# Side-chain requirements of a minibinder against an archaeal Toprim domain protein

The target is a Toprim domain-containing protein from Archaea, and the sequence studied may represent a single domain of it. The site is a largely helical surface, with contributions from strands and loops, where charged side chains accompany a hydrophobic patch.

Target sequence: MDPKETLETLNEIMDEMDKASRIMPIIVEGLKDRMALRSLGINGHIIVLNDGDTILGTCEKLAREWSAVIIFTDWDQKGGELAHALMDAMRSMEISYDSEYRANISALVKKDVKDVEGLPSLMRRMRMLSGGGRAVF

Starting binder, 88 residues: DDDIEELREKLRVVFDSSSSIRDKVRKLKKLVKKKASTKSDLRALENILDELADEFTTPESRAILYELWVFYREMKRAQKKKKKKKKR

This is the structural model for those sequences.
Amino acid sequence: MDPKETLETLNEIMDEMDKASRIMPIIVEGLKDRMALRSLGINGHIIVLNDGDTILGTCEKLAREWSAVIIFTDWDQKGGELAHALMDAMRSMEISYDSEYRANISALVKKDVKDVEGLPSLMRRMRMLSGGGRAVF
Amino acid sequence: DDDIEELREKLRVVFDSSSSIRDKVRKLKKLVKKKASTKSDLRALENILDELADEFTTPESRAILYELWVFYREMKRAQKKKKKKKKR
């Protein structure tokens, strides 16, 4: 896999996700995941799951302000289980969700990173391998 | 461009109107459909959606914006498929 093409595709996904996040919040597992997305240029709404709330309680709070969310939990077993639980709860509450950004990024990076927190360092390594190509944005 | 500025203003007027959510979504999709024919038009539309999301932050506005975002993504995907069919 060509690091330059992978980085260009990742940058395109991040740019679209940033714009989508202005309309629907991105749901992540932890503060470090939010920090990672911010460092990658995601400037819209990012909500960190609160371990003091149930999945249903979280979805109830979201439904008061939002009709749709972007699910962006980690790509490990726990993150996948959380994603499915959120999707099940959201379907039962008629909250729309997007899981495509998570899936598309996973397909590009799952071999190298397991969590959202790890994306910035991976993308820095890809930039170094590609000689700092024009995908710096 | 005068066409993009006209579209931006027409979309804003519909958002500000007293119409029902369903009527707003219908009107907004009609306006967007008329404009979304090129890659440049889609990029301009993306920027307008970003501006509207920043301006209109009520739960009702967000529901309308989501429906419009989904419609926009469908048009963007259709444009990519047309490019693949023309490739030789």

The binder meets this site with its third and fourth helices. Helix 3 faces target Lys19 and Arg22. Helix 4 covers target Ala20, Ile23, Met24 and Trp66, and pairs basic side chains with target Glu16, Glu65, Asp98 and Glu100.

All structures and binding outcomes described here are computational predictions rather than measurements. Each mutant is compared with the parent sequence, meaning the best design up to that point.

## 1. Phenylalanine in place of Trp69

Binder Trp69, on helix 4, rests against target Glu16, Lys19, Ala20, Ile23 and Met24. For the binder carrying phenylalanine here, the predicted association is disfavored relative to the parent sequence. The smaller ring keeps the other contacts but loses Glu16, which suggests that this surface suits the breadth of an indole. Trp69 is retained.

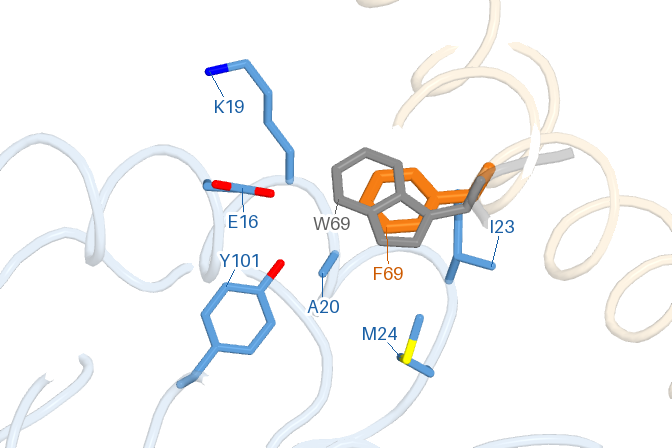
Phenylalanine (orange) in place of binder Trp69 (gray), with target Glu16, Lys19, Ala20, Ile23, Met24 and Tyr101 in blue. Each close-up shows one of several predicted models, with close polar atoms joined by dashes; the text goes by what most predictions agree on, which may be fewer bonds.

## 2. Glycine in place of Pro59

Binder Pro59, on helix 4, lies against target Glu65. The glycine mutant is predicted to underperform the parent sequence and is set aside. Gly59 hardly reaches Glu65, and binder Arg73 loses its salt bridges to target Glu16 and Glu100. Exchanging a rigid ring for a flexible residue may loosen the seating of the whole helix.

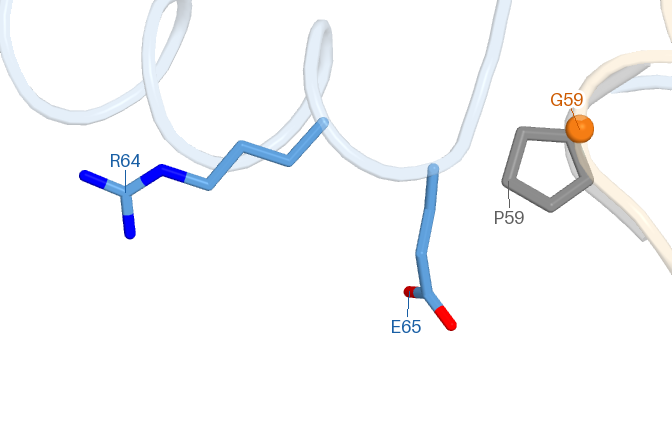
Glycine in place of binder Pro59, with target Arg64 and Glu65.

## 3. Glycine in place of Ala63

Binder Ala63, also on helix 4, only grazes target Ser67. Introducing glycine is expected to leave binding intact. The marginal contact persists, and binder Arg73 gains packing against target Glu16. The alanine methyl group appears to contribute little, and the parent sequence stands.

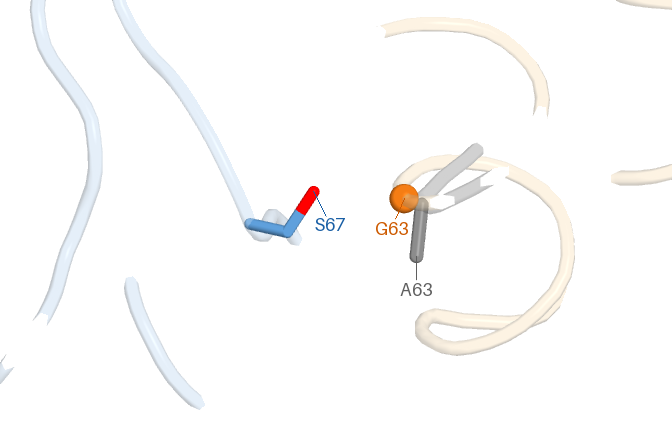
Glycine in place of binder Ala63, beside target Ser67.

## 4. Histidine in place of Arg73

Binder Arg73, on helix 4, forms salt bridges with target Glu16, Asp98 and Glu100. With histidine here, the computed association is strongly disfavored relative to the parent sequence, and arginine stays. The mutant cannot be placed reliably on the target, so no contacts explain the result. A short, rigid, mostly neutral ring may fit poorly among these carboxylates.

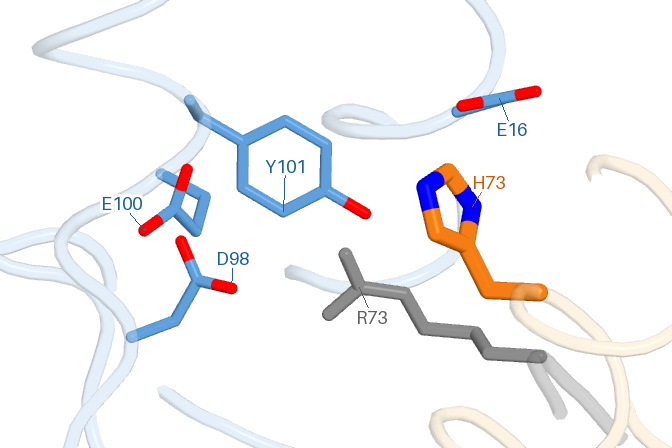
Histidine in place of binder Arg73, with target Glu16, Asp98, Glu100 and Tyr101.

## 5. Glycine in place of Ala53

Binder Ala53, on helix 3, sits against target Arg22. The binder bearing glycine underperforms the parent sequence in the prediction and is dropped. Gly53 merely brushes target Arg22 and Ile23, although binder Asp50 now meets target Lys19 and binder Asp54 pairs with Arg22. These gains apparently do not repay the lost methyl packing and the lower helix propensity of glycine.

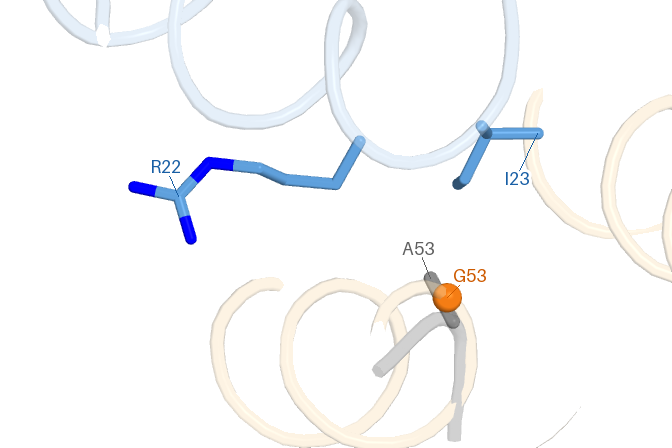
Glycine in place of binder Ala53, with target Arg22 and Ile23.

## 6. Glycine in place of Asp50 and leucine in place of Pro59

Binder Asp50, on helix 3, forms a salt bridge with target Arg22, while Pro59 contacts target Glu65. Introducing both substitutions is predicted to raise binding, and this mutant becomes the parent sequence.

Gly50 makes a backbone hydrogen bond with Arg22, and Leu59 spreads across target Glu65, Trp66 and Ser67. Binder Asp54 takes over the salt bridge to Arg22, binder Arg43 pairs with target Asp15, and binder Ala53 reaches target Ile23. A closer fit of helix 3 and broader packing by leucine are both plausible causes, but their contributions cannot be separated.

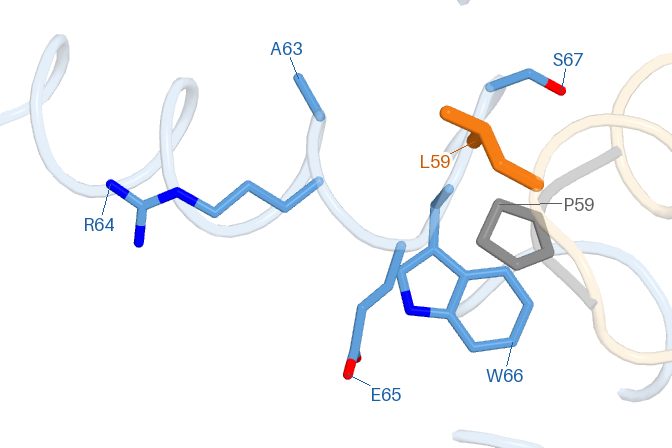
Leucine in place of binder Pro59, with target Ala63, Arg64, Glu65, Trp66 and Ser67.

## 7. Aspartate in place of Glu51 and asparagine in place of Arg62

Binder Glu51, on helix 3, scarcely contacts target Arg22. Binder Arg62, on helix 4, hydrogen-bonds to the backbone of target Glu65 and lies against target Trp66. For this double mutant, predicted association is strongly disfavored relative to the parent sequence, and neither substitution is kept. No dependable complex emerges. Asparagine may be too short to reproduce the arginine contacts, although its effect is not isolated.

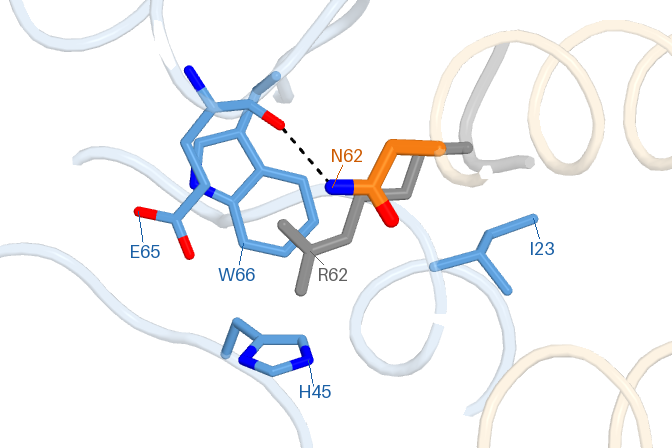
Asparagine in place of binder Arg62, with target Ile23, His45, Glu65 and Trp66.

## 8. Tyrosine in place of both Asp54 and Arg62

Binder Asp54, on helix 3, pairs with target Arg22, and binder Arg62 engages target Glu65 and Trp66. The binder bearing both tyrosines is predicted to fall far below the parent sequence and is discarded. Its position on the target is uncertain. Loss of Arg62, shared with the preceding mutant, is a likely cause, though Tyr54 may also contribute.

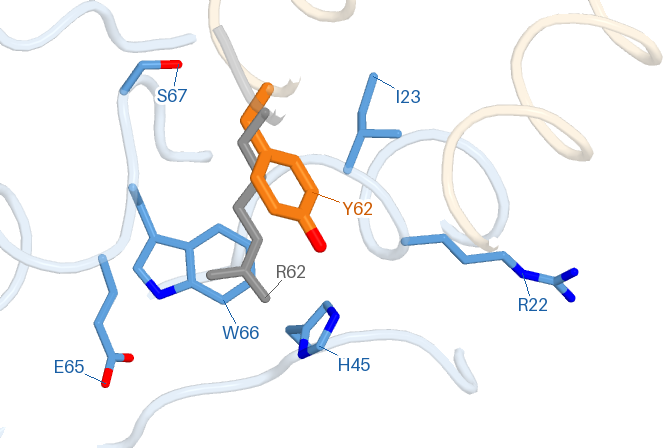
Tyrosine in place of binder Arg62, with target Arg22, Ile23, His45, Glu65, Trp66 and Ser67.

## 9. Glutamine in place of Ala53

Binder Ala53 now fits against both Arg22 and Ile23 of the target. Introducing glutamine is expected to lower binding, so alanine remains. Gln53 keeps only Arg22. The binder also loses the Gly50 hydrogen bond and the Arg43 salt bridge, while its Glu46 moves from near target Asp15 to pair with target Lys19. Together with the glycine result, this suggests a space best filled by a methyl group.

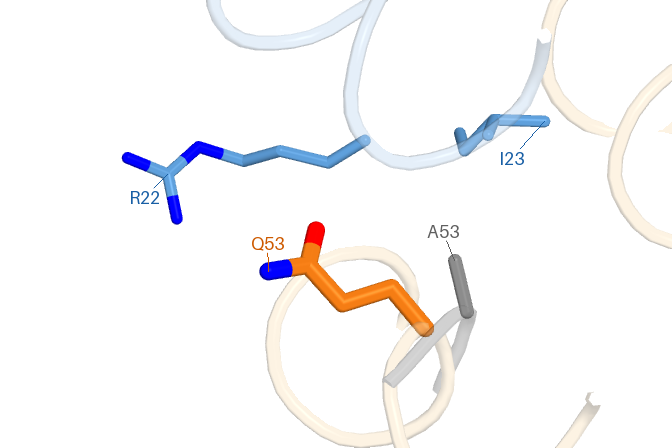
Glutamine in place of binder Ala53, with target Arg22 and Ile23.

## 10. Glutamate in place of Asp54 and phenylalanine in place of Tyr66

Binder Asp54 pairs with target Arg22, and binder Tyr66, on helix 4, covers target Met24, Ala68 and Ser96. With both substitutions, the modelled association is on par with the parent sequence, which is retained. Each new residue preserves its predecessor's contacts, although the binder's Arg43 salt bridge and Gly50 hydrogen bond disappear. The ring at position 66 seems to matter more than its hydroxyl group.

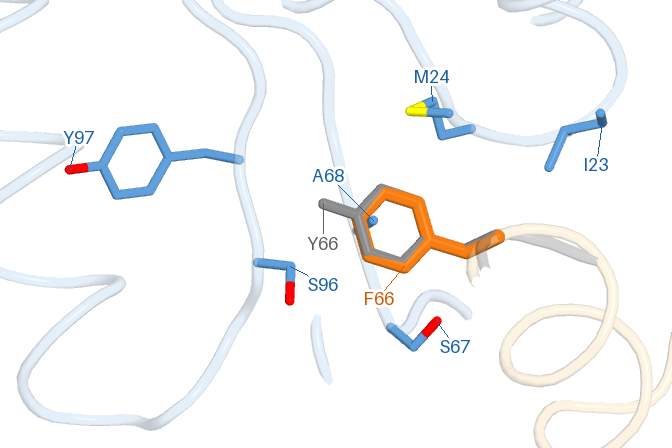
Phenylalanine in place of binder Tyr66, with target Ile23, Met24, Ser67, Ala68, Ser96 and Tyr97.

## 11. Isoleucine in place of Arg62 and phenylalanine in place of Tyr66

On helix 4, binder Arg62 contacts target Glu65 and Trp66, and binder Tyr66 contacts target Met24, Ala68 and Ser96. This mutant is predicted to underperform the parent sequence by a wide margin and is not kept. It yields no trustworthy bound arrangement. Because Phe66 is tolerated in mutant 10, suspicion falls on isoleucine, which has neither the reach nor the side-chain hydrogen-bond donors of arginine.

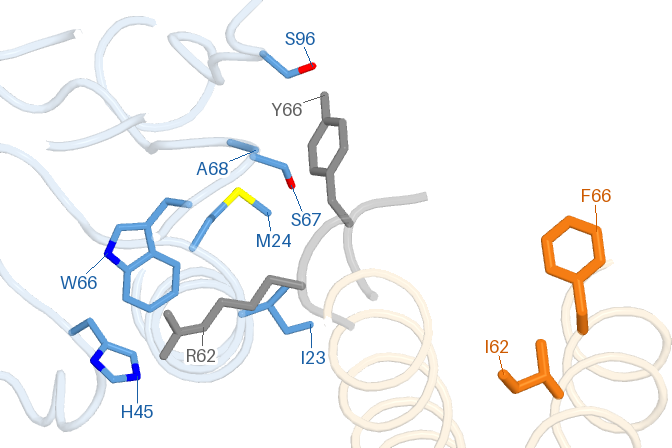
Isoleucine and phenylalanine in place of binder Arg62 and Tyr66, superimposed on the parent's pose, with target Ile23, Met24, Trp66, Ala68 and Ser96.

## 12. Glutamine in place of Arg73

Binder Arg73 bridges target Glu16, Asp98 and Glu100. Introducing glutamine lowers computed binding, and the parent sequence is unchanged. Gln73 makes only a hydrogen bond to Glu16, and binder Arg77 loses its salt bridge to Glu100. The cost may reflect this wider disengagement from the acidic patch, beyond the charge lost at position 73 itself.

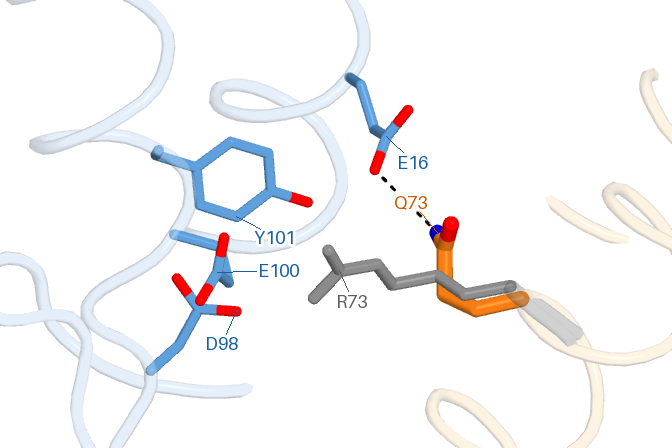
Glutamine in place of binder Arg73, with target Glu16, Asp98, Glu100 and Tyr101.

## 13. Glutamine in place of Asp41 and aspartate in place of Arg43

On binder helix 3, Asp41 has no persistent target contact, whereas Arg43 pairs with target Asp15. For the binder carrying both substitutions, predicted association matches that of the parent sequence, and neither is adopted. Gln41 and Asp43 make no lasting contact, and binder Glu46 no longer lies near the like-charged Asp15. The salt bridge therefore seems dispensable, or its loss is offset by reduced repulsion.

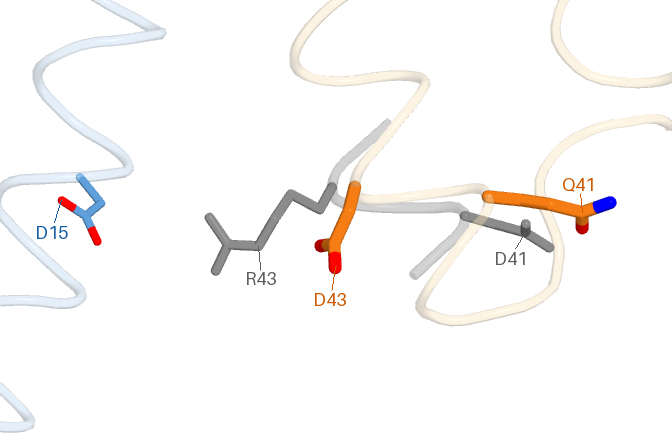
Glutamine and aspartate in place of binder Asp41 and Arg43, with target Asp15.

## 14. Aspartate in place of Glu51 and lysine in place of Leu59

Binder Glu51 skims target Arg22, and binder Leu59 lies across target Glu65, Trp66 and Ser67. The double mutant is predicted to perform like the parent sequence and does not replace it. Asp51 has no stable partner, while Lys59 keeps Glu65 and hydrogen-bonds to the backbone of target Ala63. That bond, with new packing of binder Arg73 against target Tyr101, may offset the reduced coverage and the loss of the binder's Arg43 and Gly50 interactions.

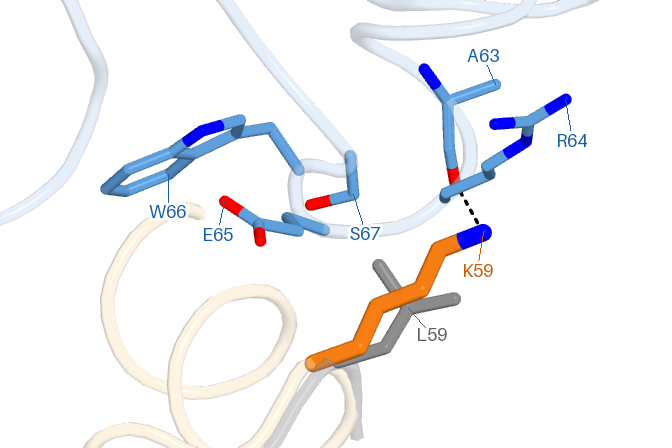
Lysine in place of binder Leu59, with target Ala63, Arg64, Glu65, Trp66 and Ser67.

## 15. Arginine in place of Leu49 and lysine in place of Leu59

Binder Leu49, on helix 3, lightly touches target Ile23, and binder Leu59 spans target Glu65 to Ser67. Introducing this pair is expected to lower binding sharply, and it is rejected.

Lys59 behaves as in mutant 14, which points to Arg49 as the likely liability. The arginine only brushes target Lys19, Ala20 and Ile23. Binder Ala53 loses Ile23, and the Arg43 and Gly50 interactions lapse, although binder Glu46 pairs with Lys19 and Trp69 reaches target Tyr101. A bulky cation probably fits poorly beside a lysine and a hydrophobic patch.

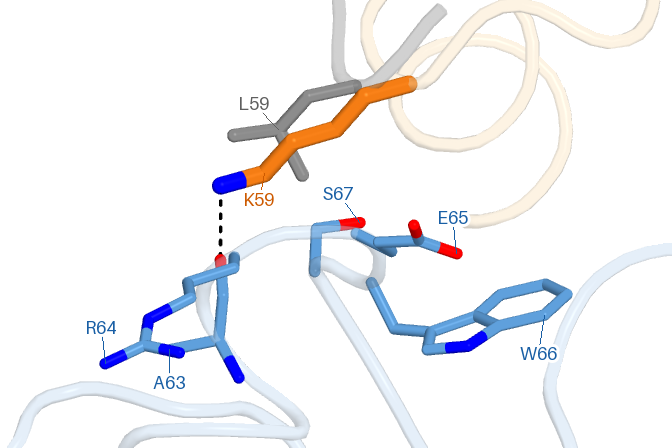
Lysine in place of binder Leu59, beside the target segment from Ala63 to Ser67.

## 16. Valine in place of Arg73

Binder Arg73 pairs with the carboxylates of target Glu16, Asp98 and Glu100. For the valine mutant, computed association is on par with the parent sequence, which keeps its arginine. Val73 simply packs against Glu16, so these salt bridges are not essential in the model. Unlike glutamine, valine leaves binder Arg77 paired with Glu100, which may account for the difference. The contacts do not explain why histidine fares so poorly in the starting binder.

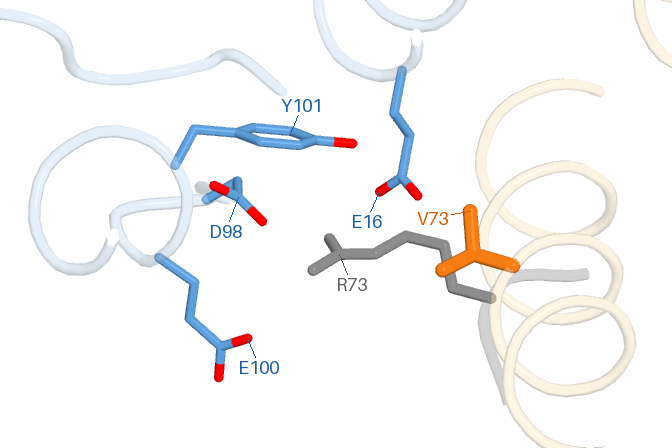
Valine in place of binder Arg73, with target Glu16, Asp98, Glu100 and Tyr101.

## 17. Tryptophan in place of Asp54

Binder Asp54 forms a salt bridge with target Arg22. The binder bearing tryptophan is predicted to outperform the parent sequence and is carried forward.

Trp54 lies against Arg22 and extends to target loop residues Asn43 and Gly44. Elsewhere, target Tyr101 gains a hydrogen bond with binder Trp69 and packing from binder Arg73, while binder Glu46 shifts from target Asp15 to Glu16. An indole can pack favorably against arginine, and the added surface plausibly outweighs an exposed ion pair.

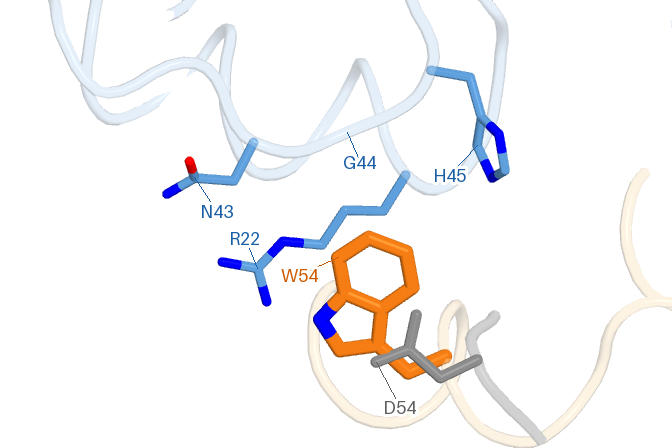
Tryptophan in place of binder Asp54, with target Arg22, Asn43, Gly44 and His45.

## 18. Phenylalanine in place of Trp69, alongside Trp54

Binder Trp69 now hydrogen-bonds to target Tyr101, besides covering Glu16, Lys19, Ala20, Ile23 and Met24. Introducing phenylalanine lowers predicted binding, and tryptophan stays. Phe69 loses Lys19 and, lacking the indole NH, the bond to Tyr101. Binder Arg73 also leaves Tyr101, and the Gly50 hydrogen bond disappears. Since mutant 1 suffers with no Tyr101 bond to lose, ring size is probably the common factor.

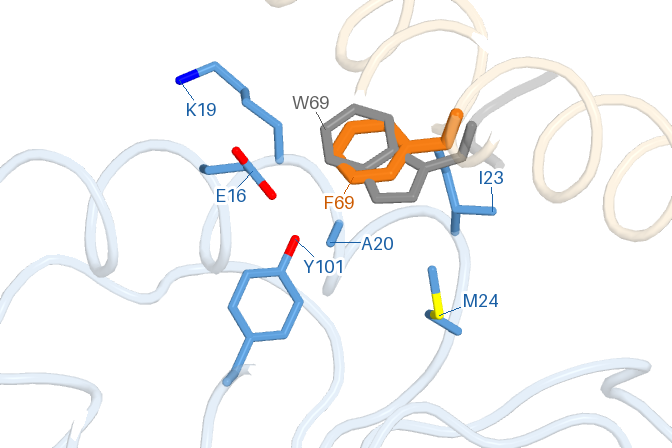
Phenylalanine in place of binder Trp69, with target Glu16, Lys19, Ala20, Ile23, Met24 and Tyr101.

## 19. Phenylalanine in place of Glu46 and aspartate in place of Trp54

Binder Glu46, on helix 3, rests against target Lys19 and the like-charged Glu16, while binder Trp54 covers target Arg22, Asn43 and Gly44. With both substitutions, modelled association is disfavored relative to the parent sequence, which stands.

Phe46 contacts target Glu16, Lys19 and Ala20, and Asp54 recovers its salt bridge but gives up the loop. Binder Trp69 shifts from target Glu16 and Lys19 toward Asp98 and Tyr101. Reversing the Trp54 substitution could account for the decline, so the effect of Phe46 remains unresolved.

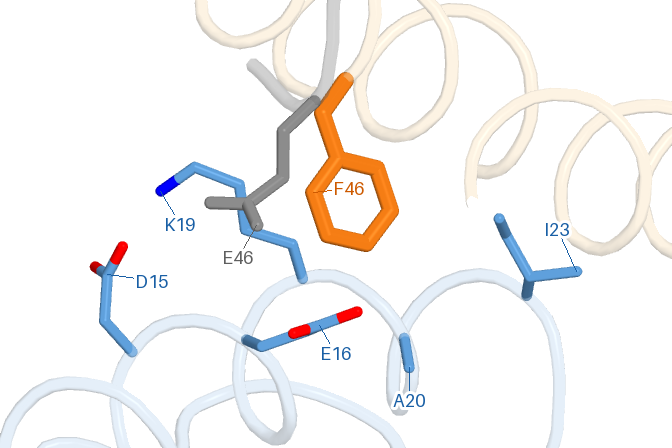
Phenylalanine in place of binder Glu46, with target Asp15, Glu16, Lys19, Ala20 and Ile23.

## The resulting design and the preferences of the site

The best design overall is mutant 17, with glycine in place of Asp50, tryptophan in place of Asp54 and leucine in place of Pro59. It is predicted to bind better than the starting design, and its interface is modelled with confidence.

Final sequence: DDDIEELREKLRVVFDSSSSIRDKVRKLKKLVKKKASTKSDLRALENILGELAWEFTTLESRAILYELWVFYREMKRAQKKKKKKKKR

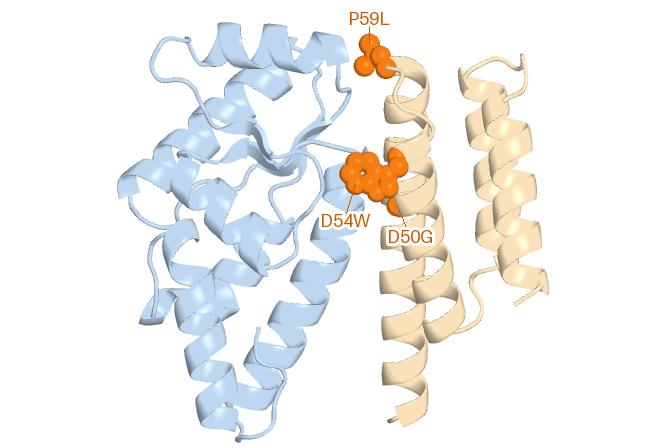
The final complex, with the target in pale blue, the binder in pale orange and the side chains that differ from the start as orange spheres.

On binder helix 4, the predictions favor tryptophan at position 69 over the target's hydrophobic patch, accompanied by Leu65, which is never varied, and an aromatic ring at 66. They also favor arginine at 62, against target Glu65 and Trp66: every mutant lacking it fares far worse, although each carries a second substitution. Position 59 appears to suit a longer side chain such as leucine or lysine. Position 73 accepts arginine or valine, while binder Lys76 and Arg77 supply salt bridges to the acidic patch.

On helix 3, the predictions favor close packing around target Arg22, with alanine at 53, tryptophan at 54 and glycine at 50, the last adopted only jointly with Leu59. The salt bridge from binder position 43 appears optional. The changes to avoid, by the same predictions, are a smaller ring at 69, removal of Arg62, glycine at 53 or 59, glutamine at 53, histidine or glutamine at 73, and probably arginine at 49.